Client: The target is a GAF domain-containing protein from Bordetella.

Target sequence: MESRTLQLLHQACGAVAARGGREALYRALDHALGELVGHRLFTILYTSPDAQQVIRLYSNQPGAYPVSGAKKMGPTPWGDLVIRRGQPYIGNTADDIRWAFFDHELIASLGCDSVLNIPVVVEGKTLGTLNLLHQAGWYEERHVALATPFAYLLAPVFEAVRHEAGPA

Starting binder: EKKVIKKVNPNSGLSFTEEELDEIMDVAEKEAKRRGKDGEMEITYRGQELHVMFVKTEKLRYLAVDAV

Backbone model:
């Protein structure tokens, strides 16, 4: 076990335990995965279990991708793969980003041509994603394994958001 | 503004002319200035509620339109 990875995971777990809310956890994940994996754009999305709603809970680039309220999520092949099937995705070229995301021009404007999406699946339902984007060719399969334990620290947050997004 | 992107989500069922998209972009930009930030917003255009993403950087003026 690489001691730095364990140190950062332990620090992120401390953010889960601490009073101070979800923001401390989001920042800990941003920092940890920035060091261990790397990213130019880092976001955390809640997704409803029926795959109909999405909320951006965190963004390190709020000028382009601010924290949001609930937004309708339309069907896409990316959504079928990552959200409905709960599978991680790596896209490593601008063409992969165009396949994955309707807003690919905005992504490219931030210097991003690759993506790593890690879904957090709880009891068979995807409740959110942790998303890292960088220059072309940045992500590889080992990054999935590395990021996944950090992403799953969000499961309690996603469950809390799910309860908050109940009947208005 | 070096590059201007205006697009309508094909899943929305909406269609707008280029001129209508220019008008929608102006409404979105005005709202972004009023609230002090770019990004996702809901606006009203000619009595129709729209969900839009508006972002303006040094290199890009970007509008994406969707149904509420």
């Amino acid at each position: 076990m690489e001691s730095r990875t364990l140190q950062l995971l332990h620090q992120a777990c401390g953010a889960v335990a601490a009073r101070g809310g979800r923001e401390a956890l989001y920042r800990a994940l941003d920092h940890a995965l920035g060091e261990l994996v790397g990213h130019r754009l880092f976001t955390i999305l809640y997704t409803s279990p029926d795959a109909q709603q999405v909320i951006r809970l965190y963004s390190n680039q709020p000028g382009a991708y601010p924290v949001s309220g609930a937004k309708k999520m339309g069907p896409t092949p990316w959504g079928d793969l990552v959200i409905r099937r709960g599978q991680p995705y790596i896209g490593n070229t601008a063409d992969d980003i165009r396949w994955a995301f309707f807003d690919h021009e905005l992504i490219a404007s931030l210097g991003c041509d690759s993506v790593l999406n890690i879904p957090v699946v709880v009891e068979g339902k995807t409740l959110g994603t942790l998303n890292l984007l960088h220059q072309a060719g940045w992500y590889e399969e080992r990054h999935v394994a590395l990021a996944t334990p950090f992403a799953y620290l969000l499961a309690p947050v996603f469950e809390a958001v799910r309860h908050e997004a109940g009947p208005a | 503004e070096k590059k201007v992107i205006k697009k309508v989500n094909p899943n929305s069922g909406l269609s707008f002319t280029e001129e209508e998209l220019d008008e929608i972009m102006d409404v979105a930009e005005k709202e972004a200035k009023r609230r002090g930030k770019d990004g996702e917003m809901e606006i009203t255009y000619r009595g129709q509620e729209l969900h839009v993403m508006f972002v303006k950087t040094e290199k890009l003026r970007y509008l994406a339109v969707d149904a509420v």

Consultant: All the structures and outcomes here are computed predictions, with nothing measured in a lab.

Client: Would swapping the starting design for the V4I candidate improve our hit?

Consultant: No, it's predicted to be a lateral change. Neither valine nor isoleucine at this position in the binder's first strand keeps contact with the target. Val4 stays.

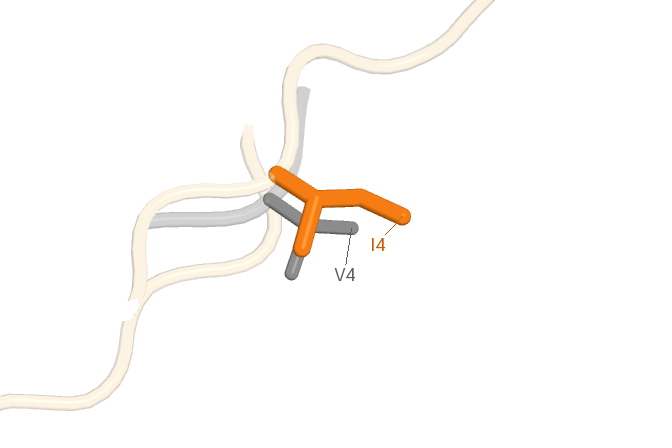
V4I has no target residue close enough to draw; close-ups show old side chains in gray, new ones in orange and target residues in blue. Dashes in these pictures mark polar contacts in a single prediction; the text goes by what most predictions agree on, which may be fewer bonds.

Client: Would ordering K7S/K59E give me a better binder?

Consultant: No, a far worse one is predicted, with no reliable placement on the target. The binder's Lys7, in the first strand, lies against target Phe102 and Glu105, hydrogen-bonding to the former's backbone and forming a salt bridge with the latter. Its loop residue Lys59 has no lasting contact. I suspect losing Lys7, but this pair can't settle that.

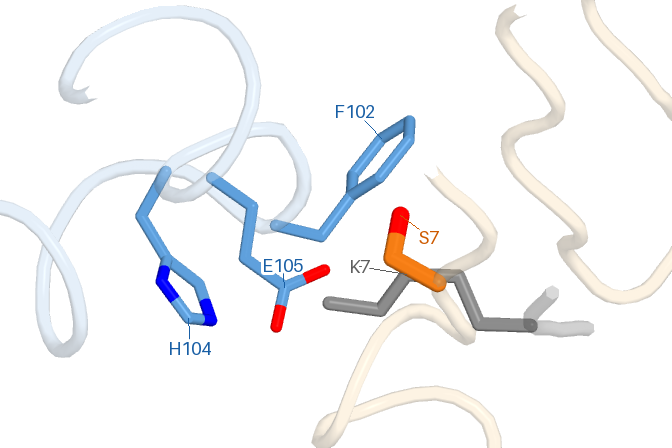
K7S with target Phe102, His104 and Glu105.

Client: Is K7S alone an improvement over the starting design?

Consultant: No, it's a large predicted step backward, again without a dependable bound structure, so this change is damaging by itself. Serine is short and uncharged, and probably can't replace lysine's reach to the target backbone or its pairing with Glu105.

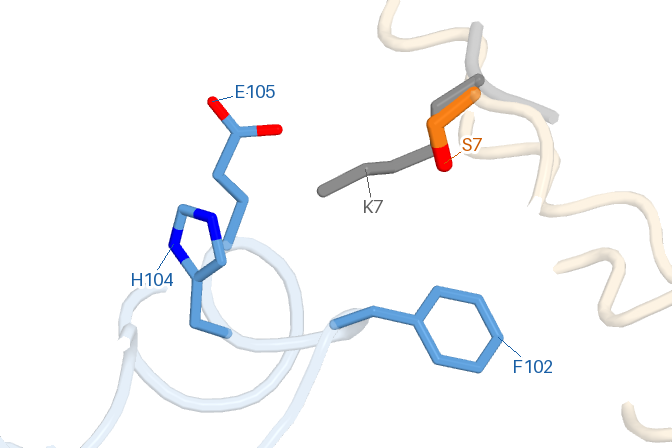
K7S beside target Phe102, His104 and Glu105.

Client: Does E40R render the binder less effective?

Consultant: Yes, far less effective in the prediction, which finds no convincing way to dock it. Glu40, in the binder's second strand, forms salt bridges with target Arg56 and Lys71. Arginine would bring a positive charge to that positive patch, likely turning attraction into repulsion.

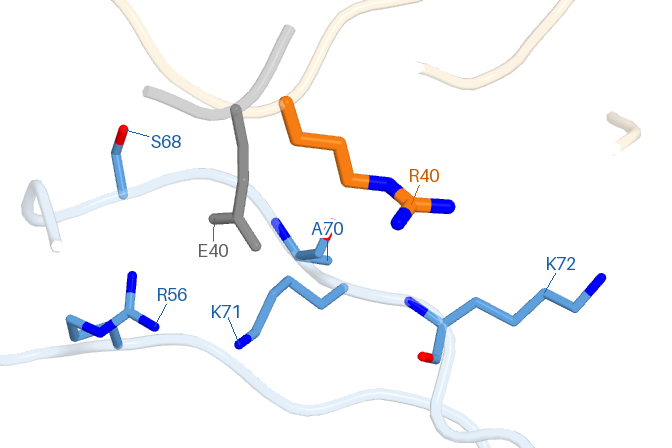
E40R with target Arg56, Ser68, Ala70, Lys71 and Lys72.

Client: Could you tell me whether E40Q makes this a weaker binder?

Consultant: Yes, it's predicted to be much weaker, and its placement is uncertain too. Glutamine has about glutamate's size and can hydrogen-bond, but can't form those salt bridges. Since neutralizing and reversing the charge both hurt, I infer that the negative charge itself matters. Glu40 stays.

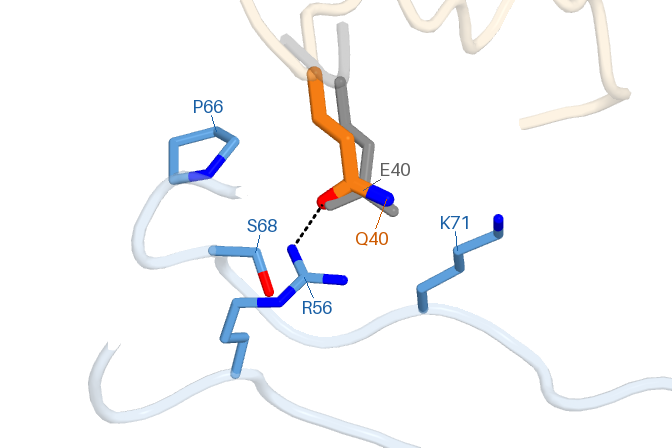
E40Q with target Arg56, Pro66, Ser68 and Lys71.

Client: Does I5K/E19K reduce binding?

Consultant: Yes, predicted binding drops sharply, and no trustworthy complex emerges. The binder's Ile5, in the first strand, rests against target Glu105, while Glu19, in the first helix, has no stable contact. Lysine might seem a natural partner for Glu105, but it gives up a branched side chain that suits a strand. Either change could be responsible.

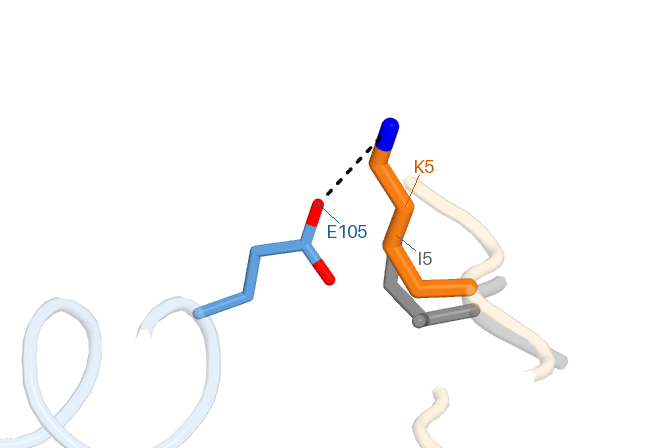
I5K with target Glu105.

Client: Would swapping in the L60V candidate improve our hit?

Consultant: Yes, a predicted improvement. Leu60, in the binder's fourth strand, sits against Leu106 and Ser109 on a target helix, and the smaller valine only grazes them. Lighter contact doesn't explain a gain, though valine may suit the strand better or let its neighbors settle closer. This becomes the best design so far.

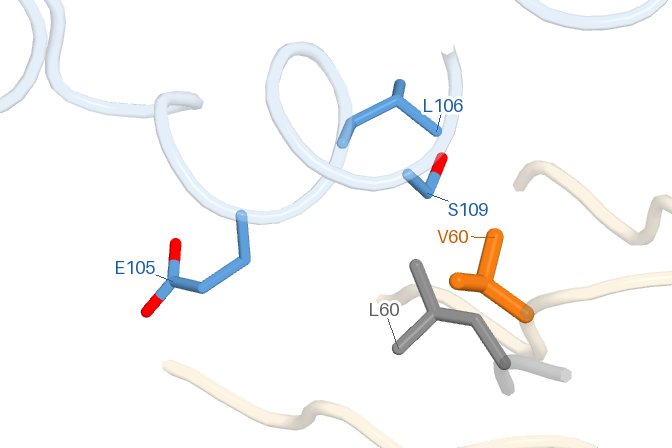
L60V with target Glu105, Leu106 and Ser109.

Client: Would ordering I5L/A67S give me a better binder than I have now?

Consultant: No, a worse one, by prediction. The binder's Leu5 meets target Glu105 as isoleucine does, and its loop position 67 only brushes target Lys72, whether alanine or serine. The contacts don't account for the decline, and I can't assign it to either change. Neither is kept.

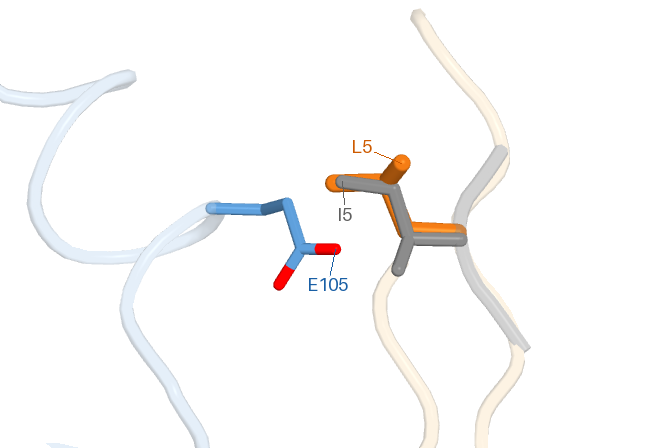
I5L with target Glu105.

Client: Is V4I/I5V an improvement over the best design so far?

Consultant: Yes, it's a computed improvement. The binder's Ile4 still makes no lasting contact, Val5 keeps the contact with target Glu105, and binder Lys59 now leans against target Ser109. V4I made little difference earlier, which points toward Val5, compact and well suited to a strand, but I5V isn't tested alone. Both carry forward alongside L60V.

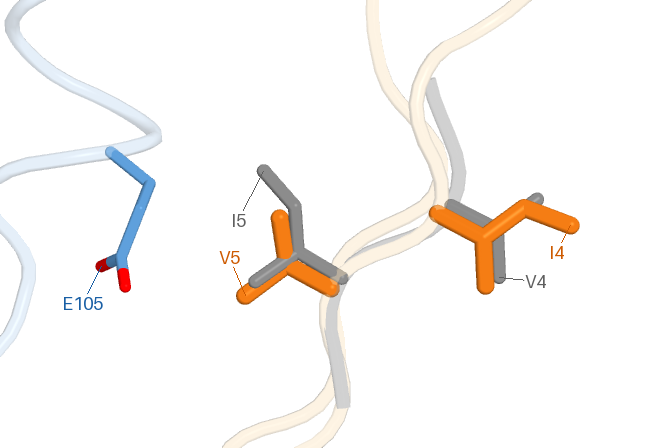
V4I/I5V with target Glu105.

Client: Does D26E render the binder less effective?

Consultant: No, it's expected to be about equally effective. Position 26, in the binder's first helix, has no persistent target contact with either residue, and the charge is unchanged. Asp26 stays.

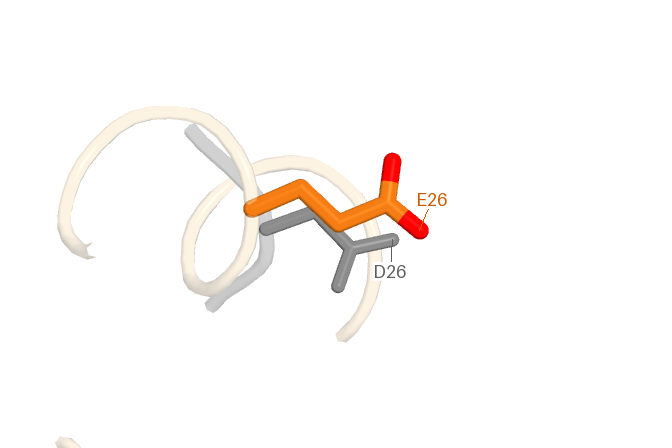
D26E, with no target residue near enough to draw.

Client: I'm wondering whether Y62W makes this a weaker binder.

Consultant: Yes, weaker in the prediction. Tyr62, in the binder's fourth strand, lies against target Asp103 and Leu106. Tryptophan keeps those, reaches Phe102 and Glu105, and hydrogen-bonds to Glu105, while binder Thr57 gains a hydrogen bond to target Ser109. However, binder Asn9 loses target Phe102, and binder Lys37 loses its hydrogen bond to the backbone of target Val67. The larger ring may shift the binder at the expense of its overall fit. Tyr62 stays.

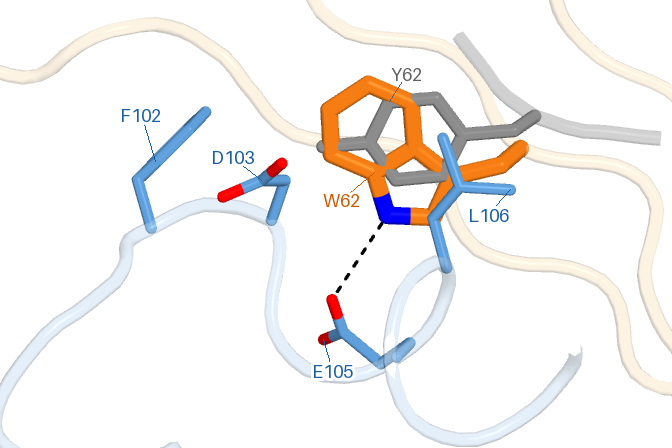
Y62W with target Phe102, Asp103, Glu105 and Leu106.

Client: Does K7S reduce binding when made in the best design so far?

Consultant: Yes, the predicted reduction is large, and the binder again has no credible position on the target. The changes adopted since don't appear to make up for losing Lys7's bonds to target Phe102 and Glu105.

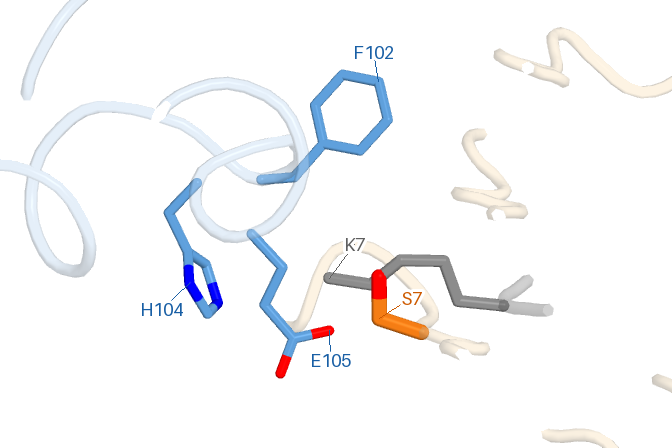
K7S near target Phe102, His104 and Glu105.

Client: Would swapping to the K7E candidate improve our hit?

Consultant: No, it's a major predicted setback. Glutamate still touches target Phe102 and hydrogen-bonds to His104, but loses the backbone hydrogen bond and the salt bridge to Glu105, which it would tend to repel. Binder Lys3 pairs with Glu105 instead, apparently without compensating, while binder Lys37 and Lys59 lose their holds on target Val67 and Ser109. Lys7 stays.

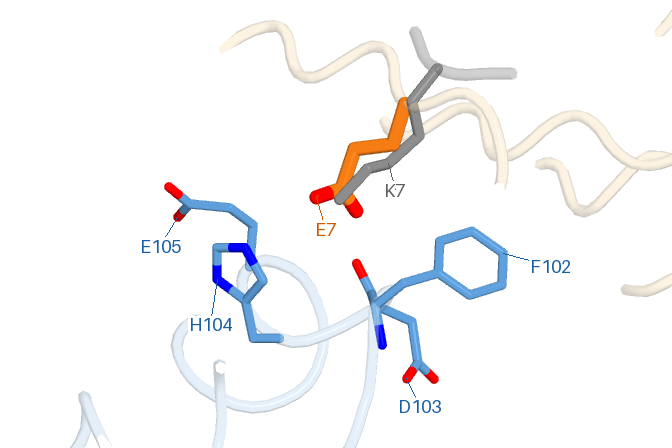
K7E with target Phe102, Asp103, His104 and Glu105.

Client: Would ordering V8K/K59N give me a better binder?

Consultant: No, the prediction is for a far worse one. Position 8, in the binder's first strand, only skims target Phe102 with either residue. At 59, asparagine replaces lysine's contact with target Ser109 with a hydrogen bond to its backbone. Meanwhile, binder Asn9 and Ala64 both lose contact with Phe102. A looser hold on that ring may be the cost, though I can't say which change causes it. Both are dropped.

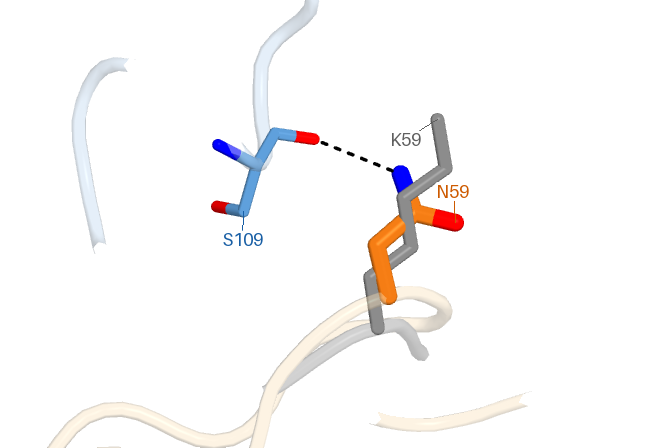
K59N with target Ser109.

Client: Is D38N an improvement over the best design so far?

Consultant: Yes, a predicted improvement. The binder's loop residue Asp38 makes only glancing contact with target Gly63 and Pro66, whereas asparagine hydrogen-bonds to the Gly63 backbone. Its amide can donate a hydrogen bond, which charged aspartate can't, and that plausibly outweighs the loss of binder Lys37's bond to target Val67. D38N carries forward.

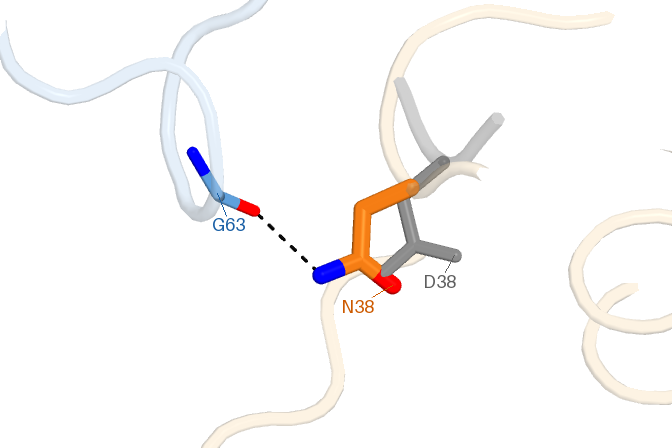
D38N with target Gly63.

Client: Does K7R/N38L render the binder less effective?

Consultant: Yes, it's modelled as far less effective. The binder's Arg7 keeps the salt bridge with target Glu105 and still touches Phe102, but loses the hydrogen bond to its backbone. Leu38, with a nonpolar side chain, loses the bond to target Gly63 and makes no lasting contact. Both losses could matter, and their shares can't be separated. Neither change is kept.

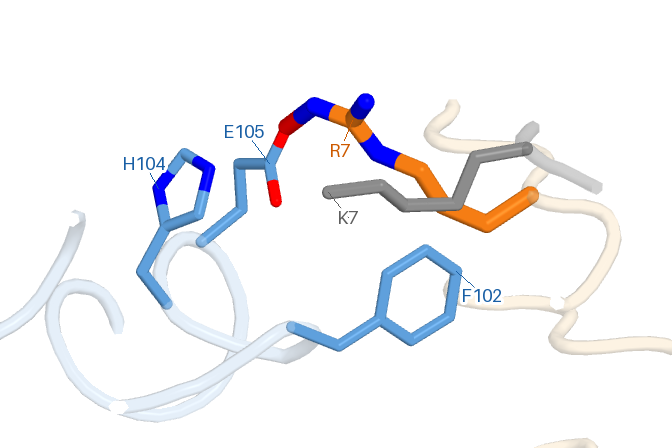
K7R with target Phe102, His104 and Glu105.

Client: Which design is best overall?

Consultant: The one carrying V4I/I5V/D38N/L60V. It's predicted to bind far better than the starting design, and its modelled interface is a confident one.

Final sequence: EKKIVKKVNPNSGLSFTEEELDEIMDVAEKEAKRRGKNGEMEITYRGQELHVMFVKTEKVRYLAVDAV

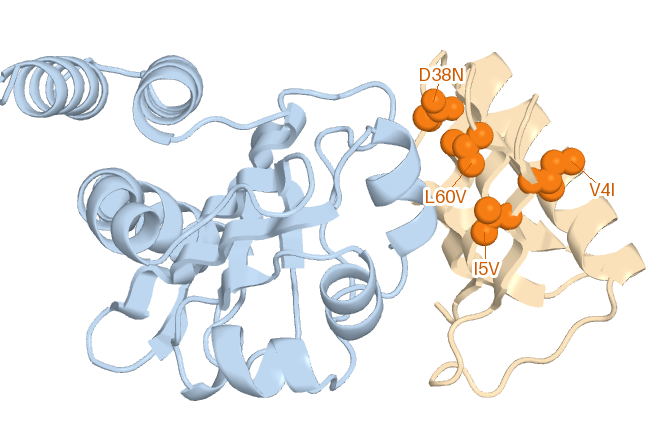
The whole final complex, with the target in pale blue, the binder in pale orange and side chains that differ from the start as orange spheres.

Client: So what does this target want from a binder?

Consultant: The predictions favor two charged anchors. One is lysine at binder position 7, pairing with target Glu105 and bonding to the Phe102 backbone. The other is glutamate at 40, facing a positive patch and paired with target Arg56 in the final design. They also favor asparagine at 38, for a hydrogen bond to the target's Gly63 backbone.

Around these, they favor moderately sized side chains: valine at 60 by target Ser109, tyrosine at 62 against Asp103 and Leu106, and, less certainly, valine at 5 by Glu105. The rest of the interface goes untested: binder Pro10 against target Phe102, His51 against Lys71, Met53 against Tyr65 and Leu106, and Val55 against Ala64 and Leu106.

They disfavor shortening Lys7 or reversing its charge, removing the negative charge at 40, and enlarging Tyr62 to tryptophan, even though that adds contacts. Conservative changes away from the interface, as at 4 and 26, make little predicted difference alone.